Biochemist: The target is a Roadblock/LAMTOR2 domain-containing protein from Nitrosotalea.

Target sequence: MSIIHDNYFEFDILCNDIANLDNDVEFVAVLNHKGRVIETKARENGIDKILTMQKKEMFFMQCVLQISMNRDHDDEFGKVKSSILERERSTTLLFEFFNYVILVVSRPGLNPIQLKNSIMEKMNNIKKADLVC

Starting binder: NAKLKYLFKFLELLSDYLEDAKEERGDEDDDDELEKIDAEIDRAYQQARQLSDDDDDDSDDDEIRKAAKKVYKIAQEIIAFVNKRRERR

A model of the two together, with the target as the first chain:
């Protein structure tokens, strides 16, 4: 986990709110455009069994790169709202939020469209941190 | 070429990541390792740029795979370096 925090948004609250949407939400992270973790929330024993720290950080870079590749068509189709990848053992959801990428990993049994909508509601409600900092 | 575009974006991300690591460096030994990784990024960038100047060819697919392997290795080296520095603190 990176110790560098961006306090411009209340990302700790956002991650907690998303993780609390459902017990099957296993991992939430806010990534900057470089793939570095700004804030994260994880359930016990889920992510440690699947990914080492090295593989986890590589996965974060790849998630950011996926969003970056999709931006090439923003002029034609507008900005990416969400991306959903359903796998046999997990579902990955990616969201663009300003210059950040929000990554959510859930168990495969959840309705991904309903979860996506709930996550986007939490993103829309996030308040900016006090700019006095 | 979508594969080459991905590699250029990956190299840009790695360069930015390395720049952050340079700002956090603490000693002279770290400077040597960061300089070596920076040179690897430059070489991988030059390789990808040469490939982007070529037309479609079966040999280009093999060279793109080699370039991708190098970029992936650089990413692993940066991650390992940052994690080692973090453990020392």
């Amino acid at each position: 986990m990176s110790i560098i925090h961006d306090n411009y948004f209340e990302f700790d609250i956002l991650c907690n709110d998303i993780a609390n949407l459902d017990n099957d939400v296993e991992f939430v992270a806010v990534l900057n455009h470089k793939g570095r973790v700004i804030e994260t929330k994880a359930r016990e024993n889920g992510i440690d069994k699947i990914l080492t720290m090295q593989k986890k950080e590589m996965f974060f870079m790849q998630c950011v790169l996926q969003i970056s590749m999709n931006r090439d068509h923003d002029d034609e189709f507008g900005k990416v709202k969400s991306s959903i990848l359903e796998r046999e053992r997990s579902t990955t959801l990616l969201f663009e939020f300003f210059n950040y990428v929000i990554l959510v990993v859930s168990r495969p049994g959840l309705n991904p469209i309903q979860l996506k909508n709930s996550i986007m509601e939490k993103m829309n409600n996030i308040k900016k941190a006090d700019l006095v900092c | 070429n979508a594969k080459l575009k991905y590699l250029f974006k990956f190299l840009e991300l790695l360069s930015d990541y390395l720049e952050d690591a340079k700002e956090e460096r603490g000693d002279e030994d770290d400077d040597d390792e960061l300089e070596k990784i920076d040179a690897e990024i430059d070489r991988a960038y030059q390789q990808a740029r040469q490939l982007s100047d070529d037309d479609d060819d079966d040999s280009d697919d093999d060279e793109i795979r080699k370039a991708a392997k190098k970029v992936y290795k650089i990413a692993q080296e940066i991650i390992a370096f940052v994690n080692k520095r973090r453990e020392r603190r």

Structural biologist: All structures and binding outcomes here are computed, and none has been measured.

Biochemist: Tell me what changing the binder's phenylalanine 10 to leucine, leucine 13 to glutamate and isoleucine 79 to valine does to affinity.

Structural biologist: Lowers it sharply, by prediction. In the template, our best design so far, helix 1's Phe10 and Leu13 pack against target Leu65, while Leu13 and helix 3's Ile79 meet target Met61. The variant has no reliable pose. Burying a charge while shrinking hydrophobic neighbours may be costly.

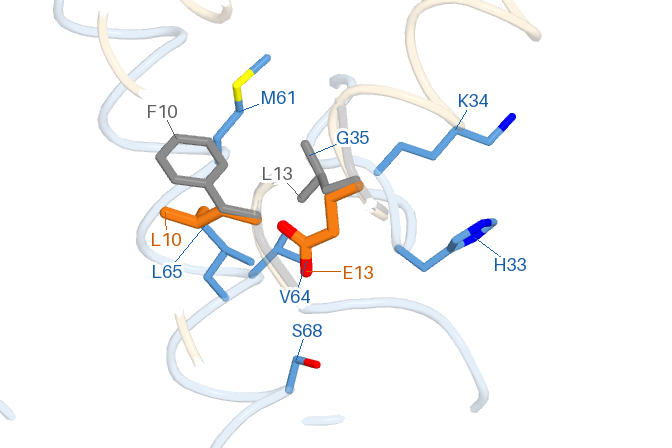
Leucine 13 to glutamate and phenylalanine 10 to leucine, overlaid on the template's pose near target Met61 and Leu65, with old side chains gray, new ones orange and target residues blue. The close-ups each come from a single predicted structure, whose polar contacts are dashed; some don't hold up in repeat predictions, and the text doesn't count them.

Biochemist: Is the variant with glutamine 76 to glutamate and alanine 80 to glycine a worse binder?

Structural biologist: Yes, it is predicted to be worse. Both helix 3 positions keep their contacts with target Gln54, a backbone hydrogen bond and a faint touch respectively, so contacts don't explain it. Glycine might loosen the helix.

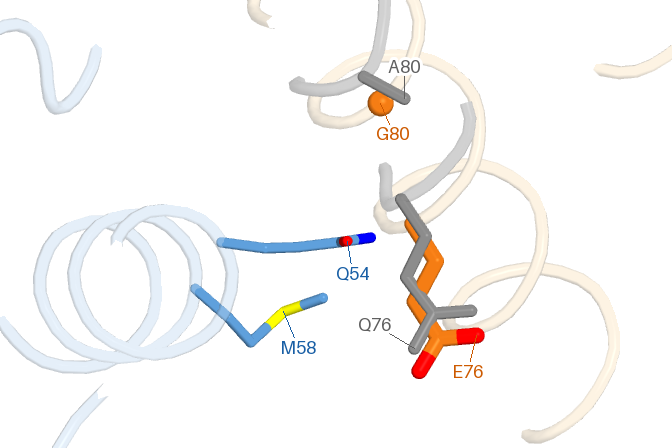
Glutamine 76 to glutamate and alanine 80 to glycine, with target Gln54 and Met58.

Biochemist: Are lysine 9 to threonine, leucine 13 to tryptophan and arginine 86 to lysine likely to hurt?

Structural biologist: Yes, badly, in the prediction. No convincing complex emerges. The template's Lys9 hydrogen-bonds to target Ser68 and forms a salt bridge with target Asp72. Threonine is short and uncharged, and tryptophan may crowd Leu13's site. Binder Arg86 has no stable contact to lose.

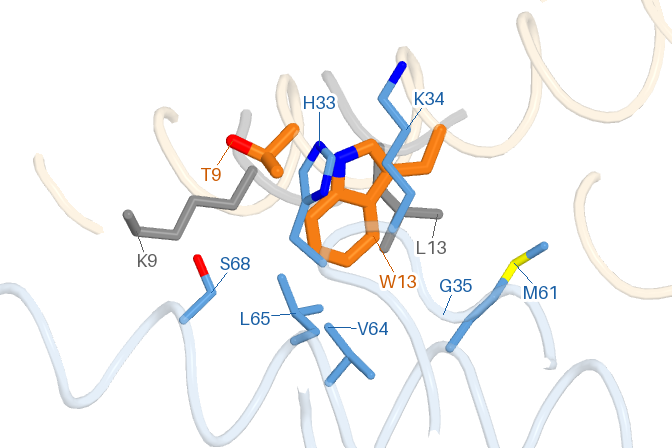
Leucine 13 to tryptophan and lysine 9 to threonine, near target Met61, Leu65 and Ser68.

Biochemist: Suppose tyrosine 6 to phenylalanine and aspartate 20 to proline were present. Would it be a poorer binder?

Structural biologist: Yes, a poorer one, as modelled. Phe6 preserves the packing on target Leu65 and Met69. Pro20 touches target Arg36 but loses aspartate's salt bridges to it and Lys34, and may distort helix 1. Binder Lys5 also stops packing on target Met69. New hydrogen bonds from binder Tyr17 apparently don't compensate.

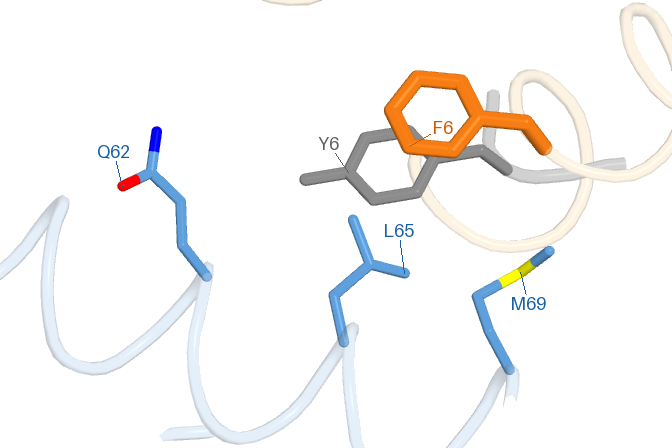
Tyrosine 6 to phenylalanine, with target Gln62, Leu65 and Met69.

Biochemist: Up, down or flat: how do phenylalanine 10 to methionine, leucine 13 to phenylalanine and isoleucine 79 to methionine affect binding?

Structural biologist: Far down, by prediction. The side chains covering target Met61 and Leu65 stay hydrophobic, yet the pose becomes uncertain. That suggests shape matters too, though no single substitution can be blamed.

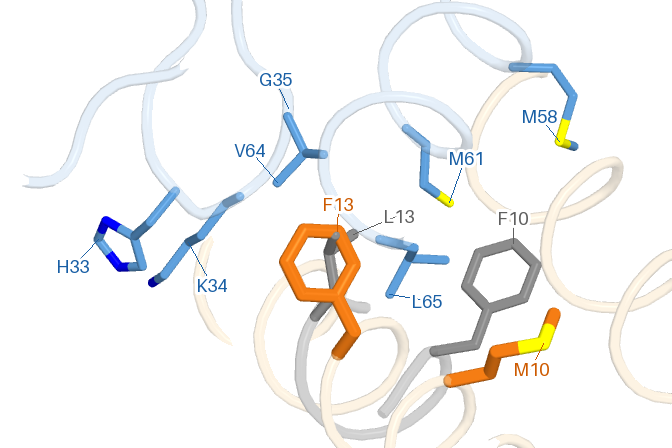
Leucine 13 to phenylalanine and phenylalanine 10 to methionine, near target Met58, Met61 and Leu65.

Biochemist: How would binding shift with phenylalanine 10 to serine, tyrosine 72 to threonine and arginine 86 to tryptophan?

Structural biologist: It is expected to weaken greatly, with no dependable pose. Small polar residues replace the rings covering target Leu65 and Met58, plausibly leaving them exposed. The effect of tryptophan at a previously unengaged position is unclear.

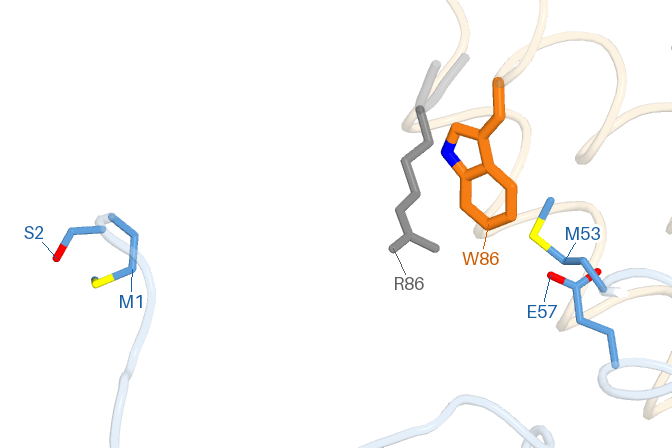
Arginine 86 to tryptophan, near target Met53 and Glu57.

Biochemist: Tell me what tyrosine 6 to tryptophan and aspartate 20 to tyrosine do to affinity.

Structural biologist: They reduce predicted affinity drastically. The binder has no clear placement. Tryptophan may fit poorly against target Leu65 and Met69, and tyrosine lacks the charge that pairs with target Lys34 and Arg36.

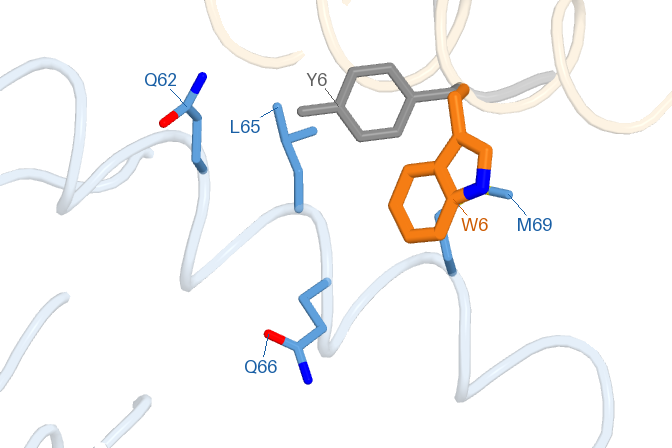
Tyrosine 6 to tryptophan, overlaid on the template's pose near target Leu65 and Met69.

Biochemist: Is the variant with leucine 14 to tyrosine and alanine 75 to valine worse?

Structural biologist: Yes, far worse in the model. The template's Leu14 rests on target Met61, and its Ala75 on target Met58. Enlarging both leaves no trustworthy pose, perhaps because space is tight.

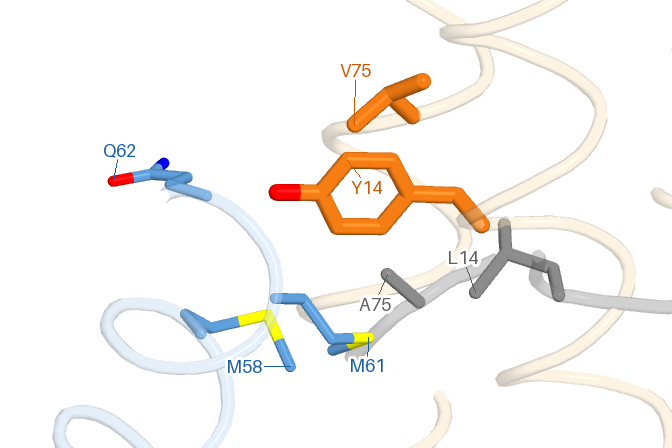
Leucine 14 to tyrosine and alanine 75 to valine, near target Met58 and Met61.

Biochemist: Would aspartate 16 to glutamate and valine 82 to asparagine hurt the interaction?

Structural biologist: No, they are predicted to help. On helix 1, Glu16 keeps the packing on target Lys34 and adds a hydrogen bond to His33 in the same loop, probably through its longer reach. On helix 3, previously unengaged position 82 now grazes target Arg36. Either could contribute, and both enter the template.

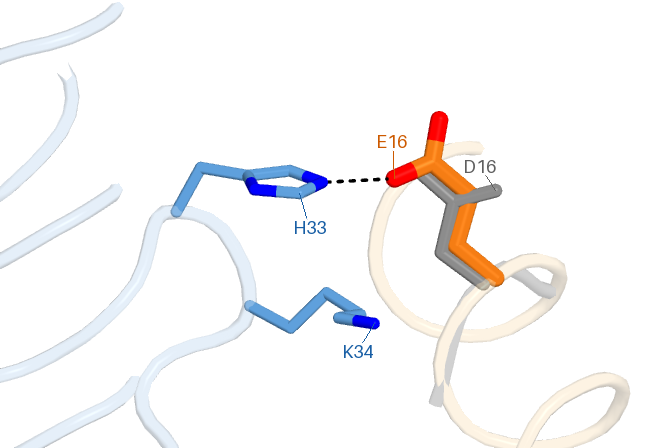
Aspartate 16 to glutamate, with target His33 and Lys34.

Biochemist: Suppose we add serine 52 to alanine, glutamine 76 to tyrosine and asparagine 83 to isoleucine. A poorer binder?

Structural biologist: No, a better one, by prediction. Tyr76 trades a backbone hydrogen bond for packing on target Gln54 and Met58. Ile83 sits against target Met53 and Gln54, which asparagine only brushed, and binder Phe10 gains target Met58. Ala52, on helix 2, remains unengaged. Broader hydrophobic coverage probably helps, and all three are carried forward.

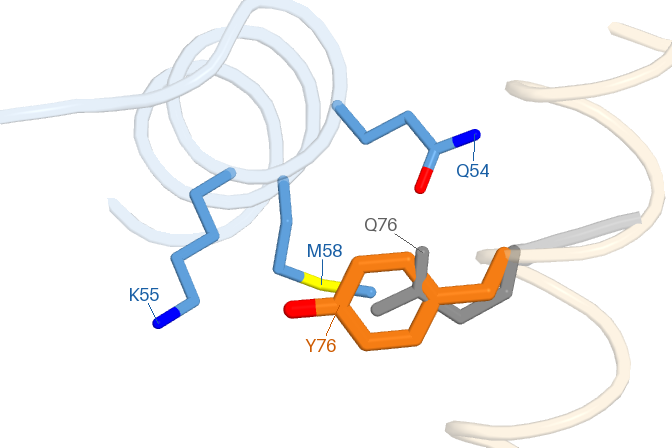
Glutamine 76 to tyrosine, with target Gln54, Lys55 and Met58.

Biochemist: Up, down or flat for lysine 9 to asparagine, isoleucine 79 to arginine and isoleucine 83 to tyrosine?

Structural biologist: Steeply down, as computed. No pose is credible. Asparagine cannot form a salt bridge with target Asp72, arginine brings charge where isoleucine meets target Met58 and Met61, and tyrosine may be too bulky beside target Met53.

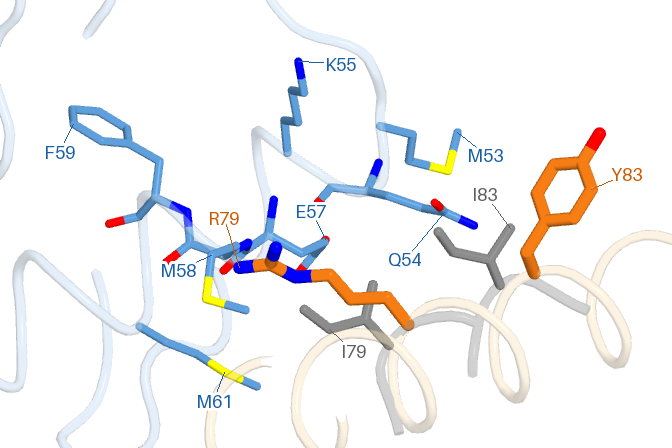
Isoleucine 79 to arginine and isoleucine 83 to tyrosine, overlaid on the template's pose near target Met53, Met58 and Met61.

Biochemist: How would binding shift with tyrosine 17 to aspartate and isoleucine 83 to leucine?

Structural biologist: It is predicted to weaken. Leu83 keeps isoleucine's contacts, but Asp17 scarcely reaches target Arg36 and Met61, where the ring packed. Binder Asp20 and Glu24 also lose their salt bridges to that arginine, so the ring may help position it.

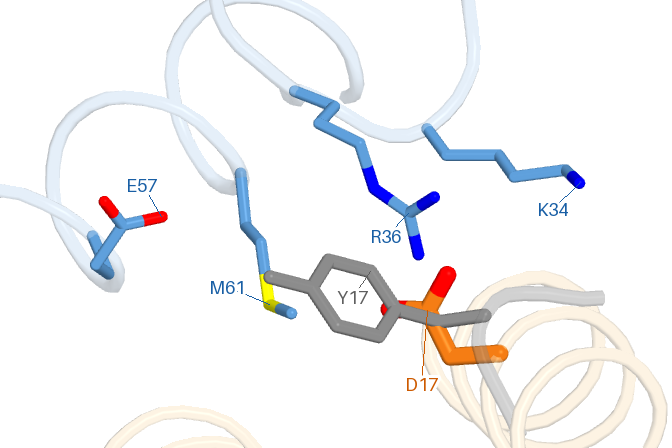
Tyrosine 17 to aspartate, with target Lys34, Arg36 and Met61.

Biochemist: Tell me what arginine 25 to alanine and arginine 86 to lysine do to affinity.

Structural biologist: They leave predicted affinity about unchanged. Loop position 25 has no lasting contact either way. Arg86 only skims target Met53 and Glu57, and Lys86 lies near the like charge of target Arg36 without evident cost. The template stays.

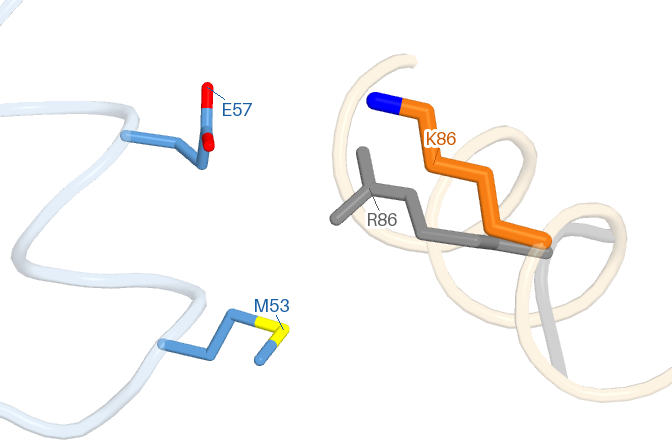
Arginine 86 to lysine, with target Met53 and Glu57.

Biochemist: Is the variant with tyrosine 6 to leucine, leucine 13 to asparagine and isoleucine 83 to methionine worse?

Structural biologist: Yes, much worse, by prediction. Its placement is unresolved. It gives up the ring on target Leu65 and Met69 and the branched side chain on target Met53, while polar asparagine seems ill suited to Leu13's largely hydrophobic site.

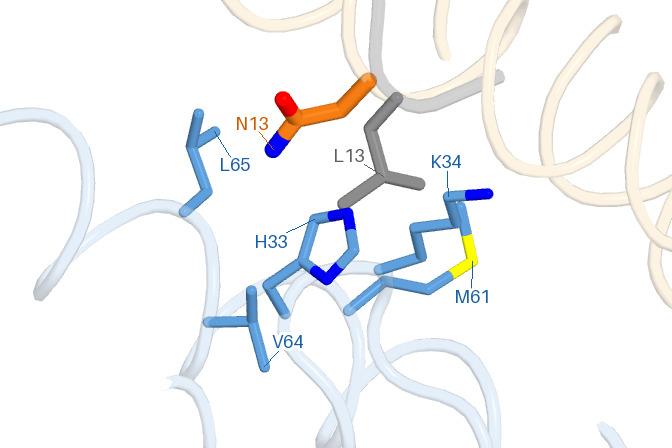
Leucine 13 to asparagine, near target Lys34, Met61 and Leu65.

Biochemist: Are alanine 21 to valine and glutamine 46 to alanine likely to hurt?

Structural biologist: No, the model says they should help. Val21, on helix 1, gains only a glancing contact with target Arg36, and helix 2's position 46 stays unengaged. The contacts hardly explain the gain. Both join the template.

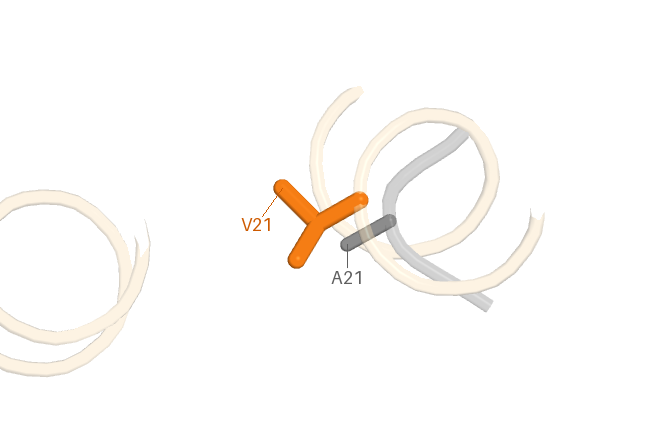
Alanine 21 to valine, with no target residue close enough to draw.

Biochemist: Suppose glutamate 12 to lysine and glutamine 47 to aspartate were present. A poorer binder?

Structural biologist: No, it is predicted to be about as good. These positions, on helices 1 and 2, make no persistent target contact before or after, which may be why the charge changes are tolerated. Neither is kept.

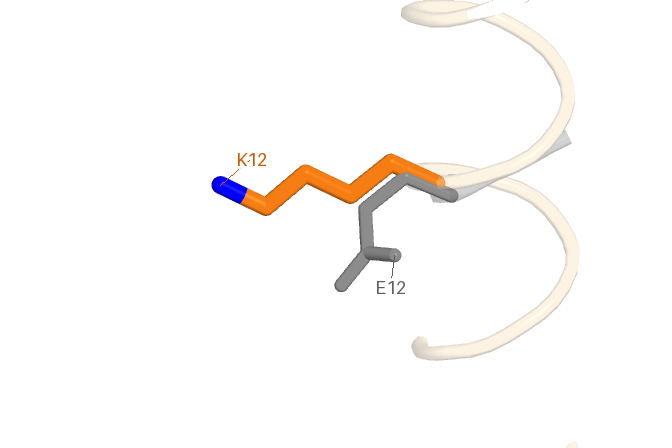
Glutamate 12 to lysine, with no target residue close enough to draw.

Biochemist: Up, down or flat for serine 59 to leucine and tyrosine 72 to glutamate?

Structural biologist: Essentially flat, as modelled. Loop position 59 stays unengaged. Glu72 loses most of tyrosine's contact with target Met58, but binder Ala75, Tyr76 and Ile79 cover that methionine in the template, perhaps making the ring dispensable. Neither is adopted.

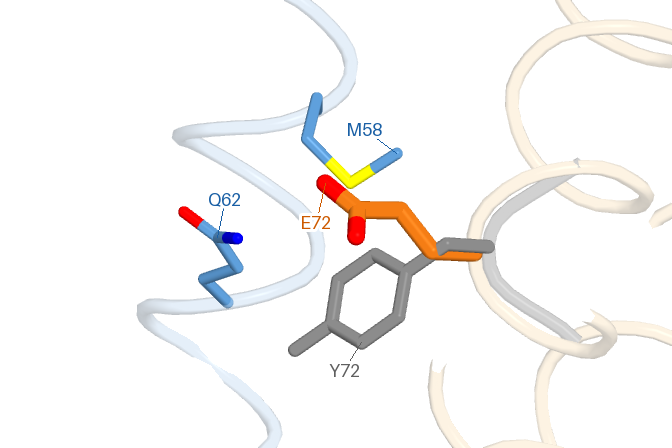
Tyrosine 72 to glutamate, with target Met58 and Gln62.

Biochemist: Which design is best overall?

Structural biologist: The template carrying Glu16, Val21, Ala46, Ala52, Tyr76, Asn82 and Ile83. It is predicted to bind far better than the start, with a confidently modelled interface.

Its sequence: NAKLKYLFKFLELLSEYLEDVKEERGDEDDDDELEKIDAEIDRAYAQARQLADDDDDDSDDDEIRKAAKKVYKIAYEIIAFNIKRRERR

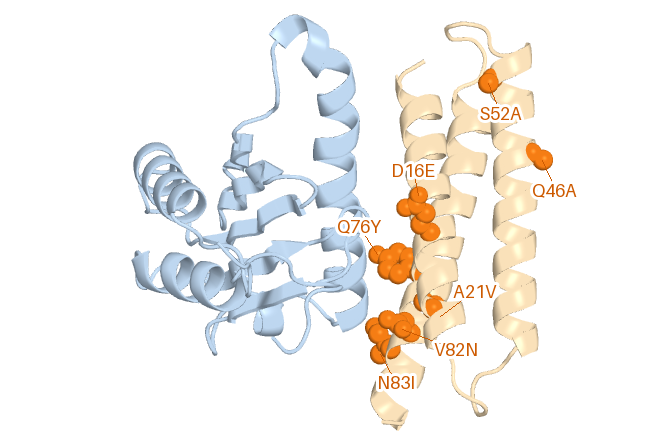
The final complex, with the target pale blue, the binder pale orange and side chains that differ from the start as orange spheres.

Biochemist: What does this target want from a binder?

Structural biologist: The predictions favor close-fitting hydrophobic coverage of the target's helical Met53, Met58, Met61, Leu65 and Met69. Binder helix 1 supplies rings at 6, 10 and 17 and leucines at 13 and 14. Helix 3 supplies small Ala75, aromatic Tyr76 and branched Ile79 and Ile83.

Around that patch, they favor complementary polar groups: binder Lys5 and Lys9 for target Asp72, binder Glu16 for target His33, and binder Asp20 and Glu24 for the target's basic Lys34 and Arg36 loop.

They disfavor charge, extra bulk or lost packing in the core, removing those salt bridges, and proline or glycine in the contacting helices. Since substitutions always come in groups, each individual preference remains an inference.